Ribosomal protein S6 from Saccharomycetales, the budding yeasts, was the target for a nanobody of 122 residues. The site combined a helical surface, bearing both greasy and charged side chains, with a neighboring strand.

Target sequence, possibly a single domain of the protein: MLYEIVGIARAVGKETATKETIEVLKTIGKQIIDNRGVVRDIKSWGIRPLPKIMKKHGDSYLYGSFFYLKFDASPGVQSEISRILRVDRRMIRSTVVKLGGESLKNTM

Starting nanobody: QVQLQESGGGLVQAGGSLRLSCAASGTSFIINDGGWYRQAPGKERELVASITDSGSTKYADSVKGRFTISRDNAKNTVYLQMNSLKPEDTAVYYCAVLVVILPDNPLIELYWGQGTQVTVSS

Folding the sequences together gives this model.
């Protein structure tokens, strides 16, 4: 199945934020590849101010590092990626969308 | 914007060798990670080999000992040396690179090559 992720990683400093974003992408990319998935596309929009202060993992953030990932994987692999991103302290937010069908809430 | 040009594919007899090249061109970028993938007819695209910015490599079990990935950062090029080729290595081979584009706000992008055919005859 084809999925998209839009994620916001924390942005503590310019170079650190880029490195942390790459490491998050490589962590979930490895999960996809190791489980017979395919990474289709990766893009980022760099460090951007957030529309309001966001709290995550006990910290407050004014800036985020925005990235996009398009990938092919089983629903089980997608669920594990969502869990990884939810608990990773480098992540402020992530949203997953299933492509080529209805939204995830319509797949029940 | 980055563009990839793959070369070095073709027809070869079993036991032969080929060297694939993937040259990246564009303005103000570096290659963070590079890799080679392949897709045989009716099969899913699979990782063949990858190389990181530190030079660390990984290989599919089916190609270990026969294939070697390398990179030349001065030329922005990733290579795959394929030795002891077998008919089961027949596939379209795709280069993929994860780049960092270097404006004041660095961007991260994945680029795919167009694919190059490798055919190994028995």
């Amino acid at each position: 199945m084809l999925y998209e992720i839009v994620g916001i990683a924390r942005a503590v400093g310019k170079e650190t934020a880029t490195k942390e974003t790459i490491e998050v992408l490589k962590t979930i990319g490895k999960q996809i590849i190791d489980n017979r998935g395919v990474v289709r596309d990766i893009k980022s929009w760099g460090i951007r101010p957030l529309p309001k202060i966001m709290k995550k993992h006990g910290d407050s953030y004014l800036y985020g590092s925005f990235f996009y990932l398009k990938f092919d994987a089983s629903p089980g692999v997608q669920s594990e990626i969502s869990r990884i991103l939810r608990v990773d302290r480098r992540m402020i937010r992530s949203t997953v969308v299933k492509l080529g069908g209805e939204s995830l809430k319509n797949t029940m | 914007q980055v563009q990839l040009q793959e070369s070095g594919g073709g027809l070869v007899q079993a036991g032969g060798s080929l060297r694939l090249s993937c040259a990246a061109s564009g303005t103000s970028f570096i290659i963070n990670d590079g890799g080679w993938y392949r897709q045989a007819p009716g099969k899913e695209r699979e990782l063949v080999a990858s190389i990181t910015d530190s030079g660390s490599t990984k290989y599919a079990d089916s190609v270990k000992g026969r294939f070697t990935i390398s990179r030349d950062n001065a030329k922005n090029t990733v290579y795959l040396q394929m030795n002891s080729l077998k008919p089961e290595d027949t596939a379209v081979y795709y280069c993929a690179v994860l780049v960092v584009i270097l404006p004041d706000n660095p961007l991260i992008e994945l680029y795919w090559g167009q694919g190059t055919q490798v055919t190994v005859s028995s």

Numbering runs sequentially along each chain, not by an antibody scheme. All structures and binding effects here are computed estimates that would need confirming by experiment.

At the start, the nanobody's CDR3 loop lay along the target's strand, hydrogen bonding to the backbone of Ile42 and Ser44, while CDR1 met the helix at Ile22 and Lys26. Each trial mutated the best design so far and was compared with it.

## Trial 1: CDR3 position 109

With p.Glu109Phe, the nanobody was predicted to bind more weakly. Both the glutamate and the phenylalanine rested against the target's Lys43. An acid may be the better neighbor for that positive charge, although no salt bridge was seen. Glu109 stayed.

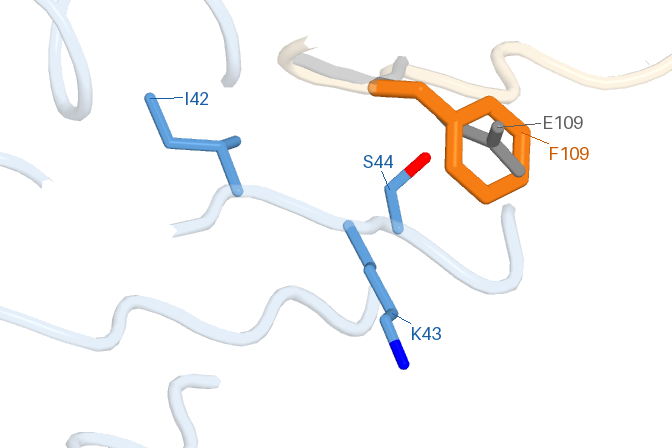
The p.Glu109Phe mutation near target Ile42, Lys43 and Ser44, with the old side chain gray, the new one orange and target residues blue. Only one of the repeated predictions is pictured each time, with dashes for its possible hydrogen bonds; the text follows the consensus of the predictions, so the two can differ.

## Trial 2: CDR1 position 28

The mutation p.Ser28Asp was predicted to boost binding and was carried forward. Neither residue made steady contact with the target, and the nanobody's Ile108 stopped packing against target Ser44. The contacts do not explain the gain.

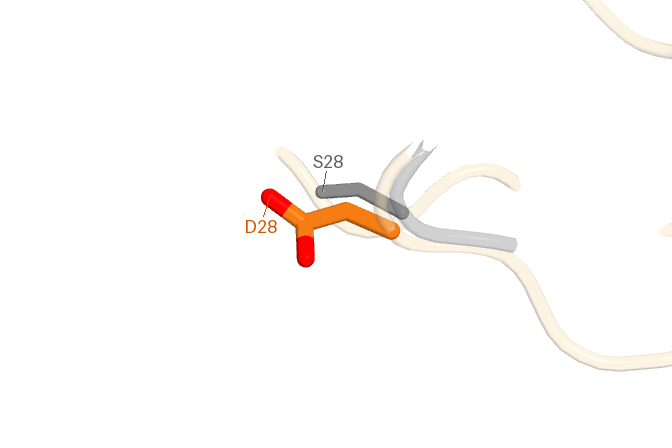
The p.Ser28Asp mutation, with no target residue near enough to draw.

## Trial 3: Positions 33 and 103

Together, p.Asp33Ser and p.Pro103Thr gave much lower predicted affinity and were dropped. In CDR1, Asp33 had packed against target Lys26 and formed a salt bridge with it, which neutral serine cannot do. The nanobody adopted a different pose, with Ser33 grazing target Met108 and Thr103, in CDR3, brushing Ile8, Pro51 and Phe66. Neither mutation could be blamed individually.

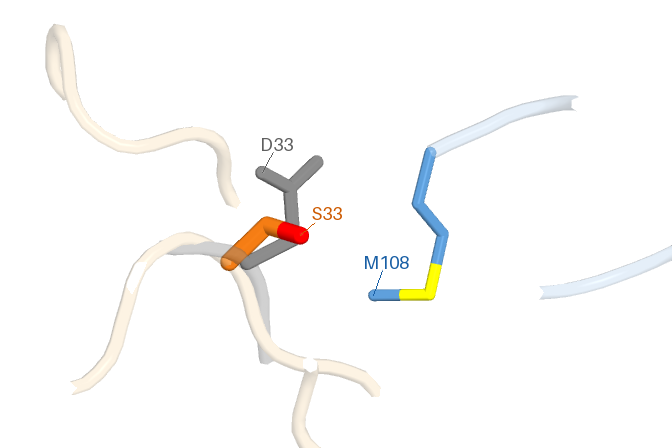
The p.Asp33Ser mutation near target Met108, with the old binder overlaid on the new pose.

## Trial 4: Positions 32 and 103

Combining p.Asn32Glu with p.Pro103Thr produced a design that outperformed in silico, and both mutations were kept. In CDR1, Glu32 preserved the asparagine's packing on target Ile22 and added a salt bridge to Lys26. The nanobody's Asp53 also paired with Lys26, and its Val100 settled against Ile22. Position 103 had no steady contact either way. Glutamate's reach and charge offer a plausible explanation, though its effect was not isolated.

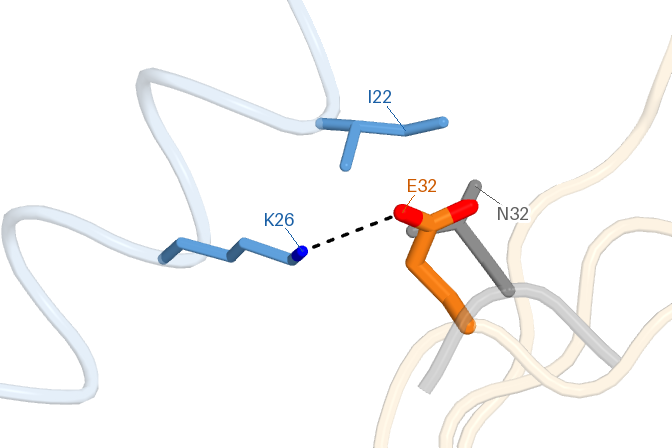
The p.Asn32Glu mutation beside target Ile22 and Lys26.

## Trial 5: CDR3 positions 106 and 108

Predicted affinity fell with p.Pro106Asp and p.Ile108Leu, so neither was retained. Pro106 had only skimmed the target, whereas Asp106 formed a salt bridge with Lys14. Leu108 kept the hydrogen bonds to target Ser44 and packed on that residue and Ile22, but lost isoleucine's contacts with Thr21 and Leu25. The nanobody's Val100 also left Ile22. Poorer packing, or the loss of proline's rigidity, may have outweighed the new charge pair.

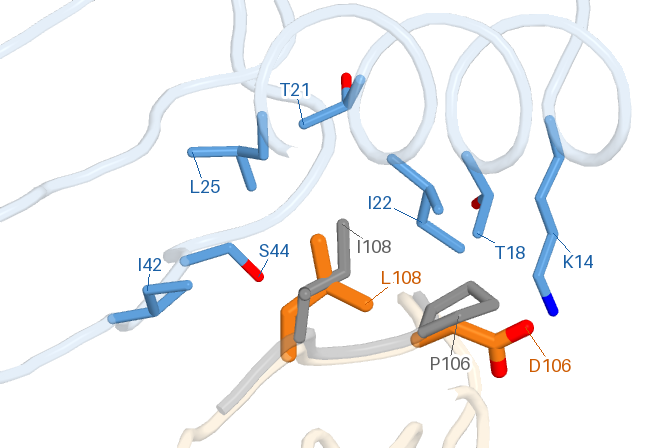
The p.Pro106Asp and p.Ile108Leu mutations among target Lys14, Thr21, Ile22, Leu25 and Ser44.

## Trial 6: Positions 33 and 110

The pair p.Asp33Ser and p.Leu110Met left predicted binding about the same and was not adopted. In CDR3, flexible methionine reproduced leucine's packing on target Val39, Asp41 and Ile42, along with the backbone hydrogen bond to Ile42. The pose shifted, and the nanobody's salt bridges from positions 33 and 53 to Lys26 disappeared. New contacts with target Ala17, Thr18 and Val38 may have compensated. Evidently Asp33 was not indispensable in this setting.

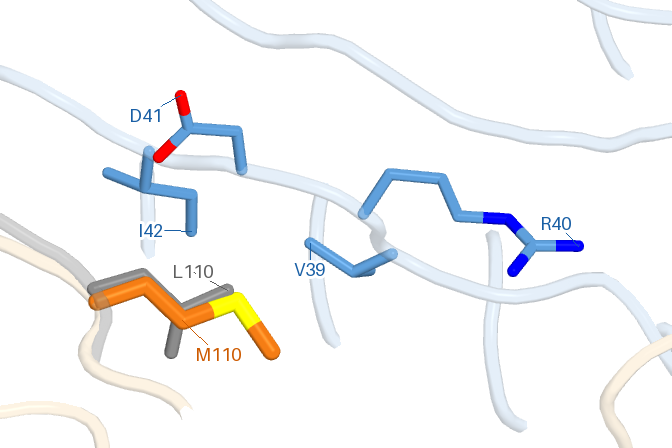
The p.Leu110Met mutation against target Val39 to Ile42.

## Trial 7: CDR3 positions 104 and 110

A variant carrying p.Asp104Arg and p.Leu110Val underperformed badly in silico and was discarded. It could not be placed reliably on the target, so its contacts were unknown. Asp104 had lightly touched target Lys14, where arginine might meet repulsion. Valine is shorter than leucine and might have covered the strand less well.

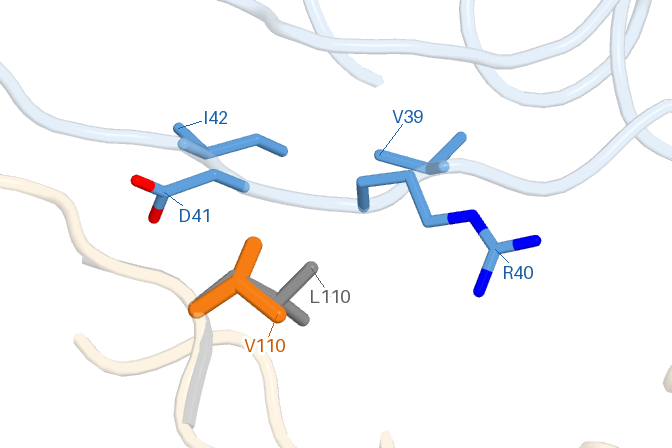
The p.Leu110Val mutation near target Val39 to Ile42, with the variant overlaid on the earlier pose.

## Trial 8: Positions 32 and 110

With p.Glu32Gln and p.Leu110Ile, the nanobody was predicted to bind far more weakly. Gln32 still packed on target Ile22 but, being uncharged, lost the Lys26 salt bridge. Ile110, which branches closer to the backbone than leucine, held Asp41 and Ile42 but missed Val39. The pose shifted, and the nanobody's Lys58 lost its salt bridge to target Asp34. Either of these conservative swaps could have mattered, and both were dropped.

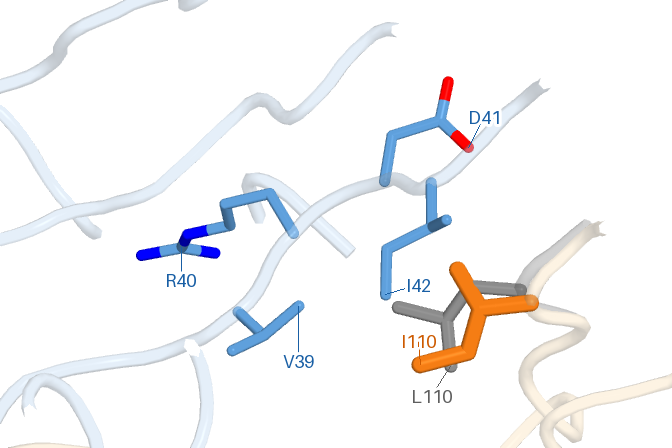
The p.Leu110Ile mutation alongside target Val39 to Ile42.

## Trial 9: CDR3 positions 105 and 110

Introducing p.Asn105Gly and p.Leu110Tyr was predicted to diminish binding sharply, and neither was kept. No dependable pose emerged. Asn105 had packed on target Gly46 and hydrogen bonded to the backbone of Ile47, and glycine has no side chain for that job. Tyrosine may also have been too bulky or polar for leucine's place on the strand.

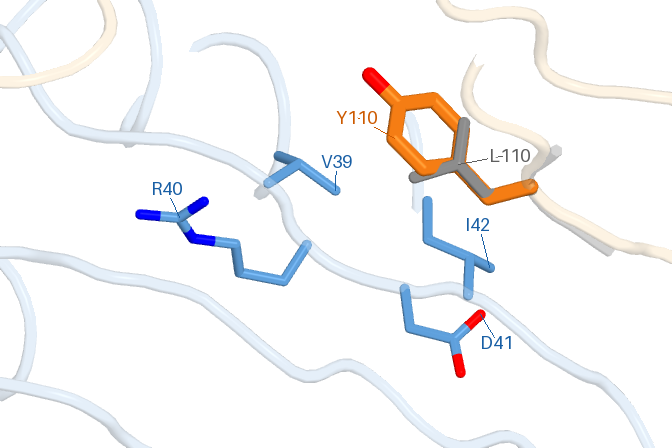
The p.Leu110Tyr mutation with target Val39 to Ile42.

## Trial 10: Positions 32 and 98

Predicted affinity was far lower after p.Glu32Asp and p.Leu98Tyr, which were both rejected. The variant's position on the target was uncertain. Aspartate keeps glutamate's charge but is a carbon shorter, perhaps too short to span target Ile22 and Lys26. In CDR3, Leu98 had packed on target Ile42, where a tyrosine ring could have caused crowding.

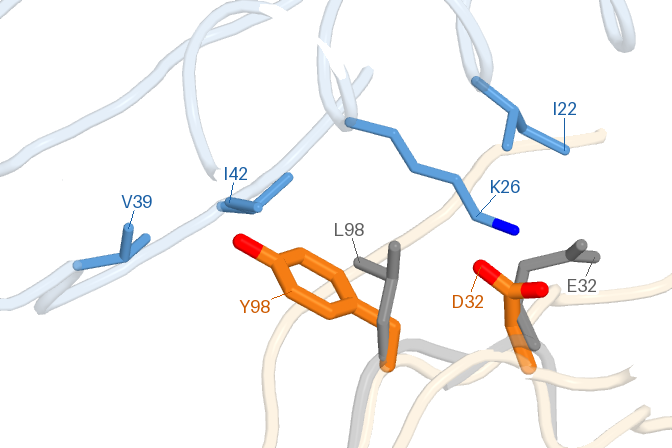
The p.Glu32Asp and p.Leu98Tyr mutations near target Ile22, Lys26, Val39 and Ile42, with the variant overlaid on the earlier pose.

## Trial 11: Positions 58 and 102

The nanobody with p.Lys58Arg and p.Leu102Lys was predicted to bind more tightly and became the best design so far. In CDR2, Arg58 maintained the salt bridge to target Asp34 and added packing on Ile33, which the framework's Leu47 stopped touching. It also came near the like-charged Lys30. Position 102, in CDR3, made no steady contact before or after. Arginine's long side chain and flat tip may suit this mix of greasy and acidic surface, but the mutations were only tested together.

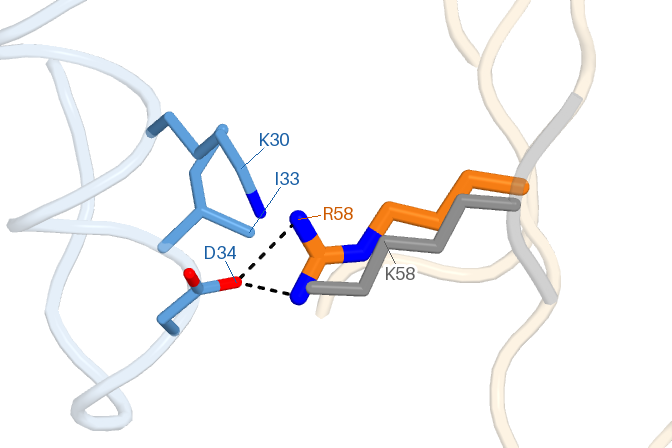
The p.Lys58Arg mutation beside target Lys30, Ile33 and Asp34.

## Trial 12: CDR3 positions 105 and 108

Pairing p.Asn105Ser with p.Ile108Leu lowered predicted affinity substantially, and both were set aside. The shorter Ser105 lost the contacts with target Gly46 and Ile47 and merely grazed Lys14. Leu108 retained Ile22, Leu25 and the Ser44 hydrogen bonds, but traded Thr18 and Thr21 for Ile42. As in trial 5, leucine seemed to cover less of the helix, though losing asparagine's hydrogen bond could have mattered as much.

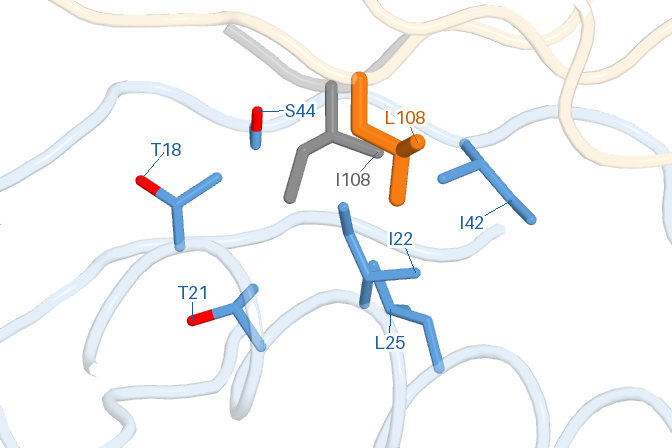
The p.Ile108Leu mutation among target Thr18, Thr21, Ile22, Leu25, Ile42 and Ser44.

## Trial 13: CDR3 position 110

On its own, p.Leu110Gly underperformed by a wide margin in silico, so leucine stayed. The variant had no trustworthy pose. Glycine removed the side chain that had packed on target Val39, Asp41 and Ile42, and its flexibility probably made backbone pairing harder too. This single mutation showed that the prediction depended heavily on position 110.

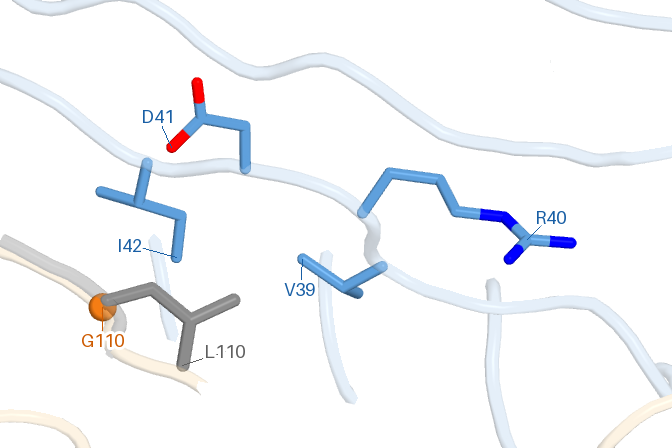
The p.Leu110Gly mutation near target Val39 to Ile42, with the variant overlaid on the earlier pose.

## Trial 14: Positions 58 and 107

The mutations p.Arg58Ser and p.Leu107Ile were predicted to weaken binding and were not retained. Ser58 made no steady contact, giving up arginine's packing on target Ile33 and salt bridge to Asp34. In CDR3, Leu107 had rested on target Trp45, whereas isoleucine only brushed Ser44. Either loss could account for the decline.

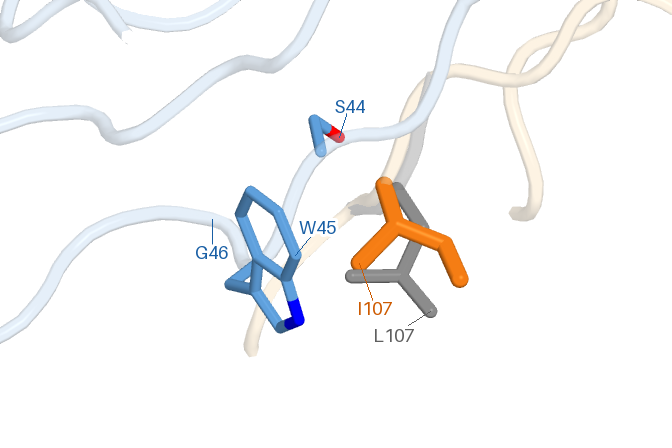
The p.Leu107Ile mutation next to target Ser44, Trp45 and Gly46.

## Trial 15: Positions 58 and 108

With p.Arg58Leu and p.Ile108Ser, predicted affinity dropped steeply, and the pair was discarded. No convincing pose was found. Leucine cannot form a salt bridge with target Asp34, and small, polar serine is a poor substitute for an isoleucine that packed on Thr18, Thr21, Ile22 and Leu25. Two separate anchors were probably weakened at once.

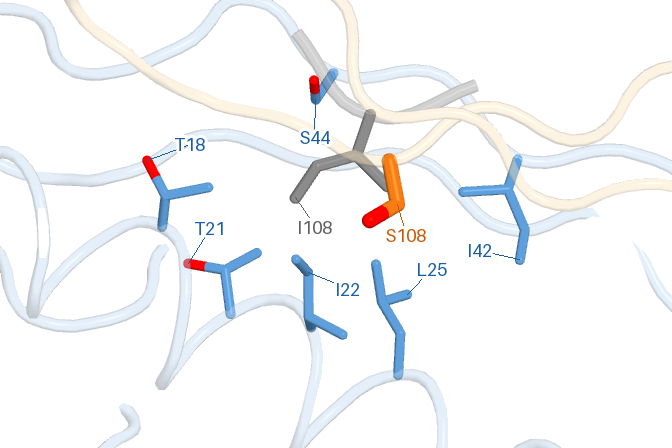
The p.Ile108Ser mutation near target Thr18, Thr21, Ile22 and Leu25, with the variant overlaid on the earlier pose.

## Trial 16: CDR3 positions 104 and 108

A design bearing p.Asp104Pro and p.Ile108Leu was predicted to bind much more weakly and went no further. Asp104 had hydrogen bonded through its backbone to target Lys14, which the more constrained proline only grazed. Leu108 preserved the Ser44 hydrogen bonds and packed on Ile22 and Ser44, but lost Thr18, Thr21 and Leu25. Every Leu108 variant had lost Thr21, suggesting a preference for isoleucine's shape, although each carried a second mutation.

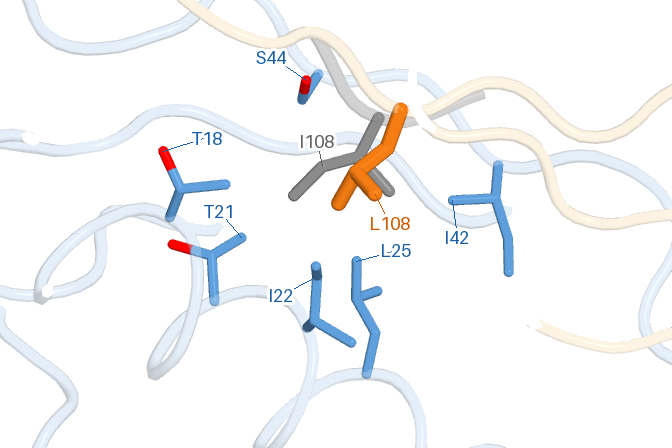
The p.Ile108Leu mutation with target Thr18, Thr21, Ile22, Leu25, Ile42 and Ser44.

## Trial 17: CDR3 position 110

The single mutation p.Leu110Phe was predicted to diminish binding and was rejected. Phenylalanine kept all of leucine's contacts and added target Arg40, while the nanobody's Asp33 gained packing on Lys26. These contacts do not explain the decline, though a rigid ring may fit less comfortably than leucine or methionine.

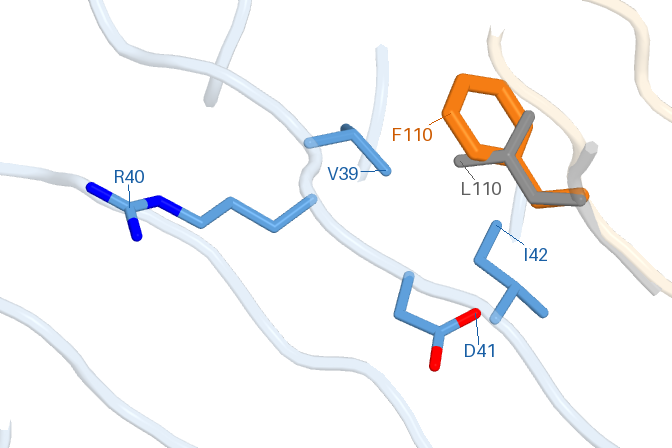
The p.Leu110Phe mutation against target Val39, Arg40, Asp41 and Ile42.

## Trial 18: Positions 28 and 52

Predicted affinity was essentially unchanged by p.Asp28Ile in CDR1 and p.Thr52Ser in CDR2, and neither was carried forward. Neither position touched the target steadily before or after. Losing Asp28 at no apparent cost left its earlier benefit unexplained.

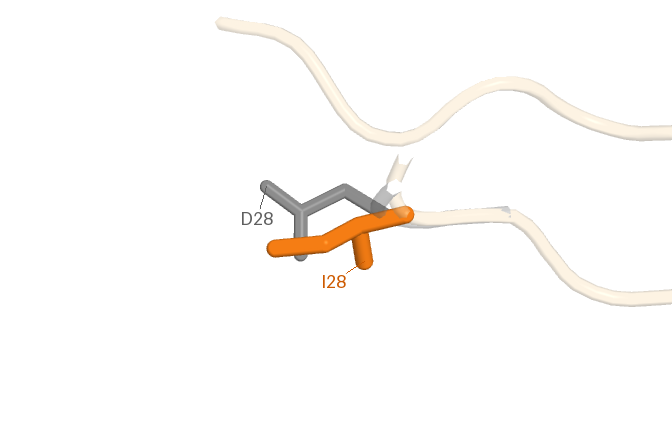
The p.Asp28Ile mutation, with no target residue close enough to show.

## What the target wants

The best design overall came from trial 11 and carried p.Ser28Asp, p.Asn32Glu, p.Lys58Arg, p.Leu102Lys and p.Pro103Thr. It was predicted to bind much more tightly than the starting nanobody, with a confidently modelled interface.

Final nanobody: QVQLQESGGGLVQAGGSLRLSCAASGTDFIIEDGGWYRQAPGKERELVASITDSGSTRYADSVKGRFTISRDNAKNTVYLQMNSLKPEDTAVYYCAVLVVIKTDNPLIELYWGQGTQVTVSS

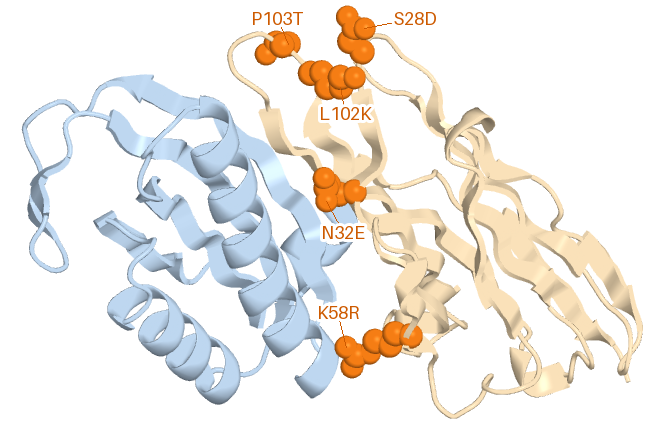
The final complex, with the target pale blue, the nanobody pale orange and side chains that differ from the start shown as orange spheres.

The predictions favored a CDR3 that paired with the target's strand, hydrogen bonding through Ile108 to Ser44 and through Leu110 to Ile42. Position 108 appeared to need isoleucine's branched, hydrophobic shape against the helix. Position 110 favored leucine, with methionine apparently tolerated. Supporting these were Leu98 on target Ile42, Leu107 on Trp45 and Asn105 reaching the backbone of Ile47.

Along the helix, the predictions favored complementary charges on long side chains. Glu32 packed on target Ile22 and joined the nanobody's Asp33 and Asp53 around Lys26, while Arg58 covered target Ile33 and paired with Asp34.

The clearest changes to avoid, each predicted to weaken binding by itself, were glycine or phenylalanine at 110 and phenylalanine at 109. Paired mutations also argued, less firmly, against shortening or neutralizing Glu32, shrinking Asn105 or Arg58, and exchanging leucine and isoleucine at 107, 108 or 110.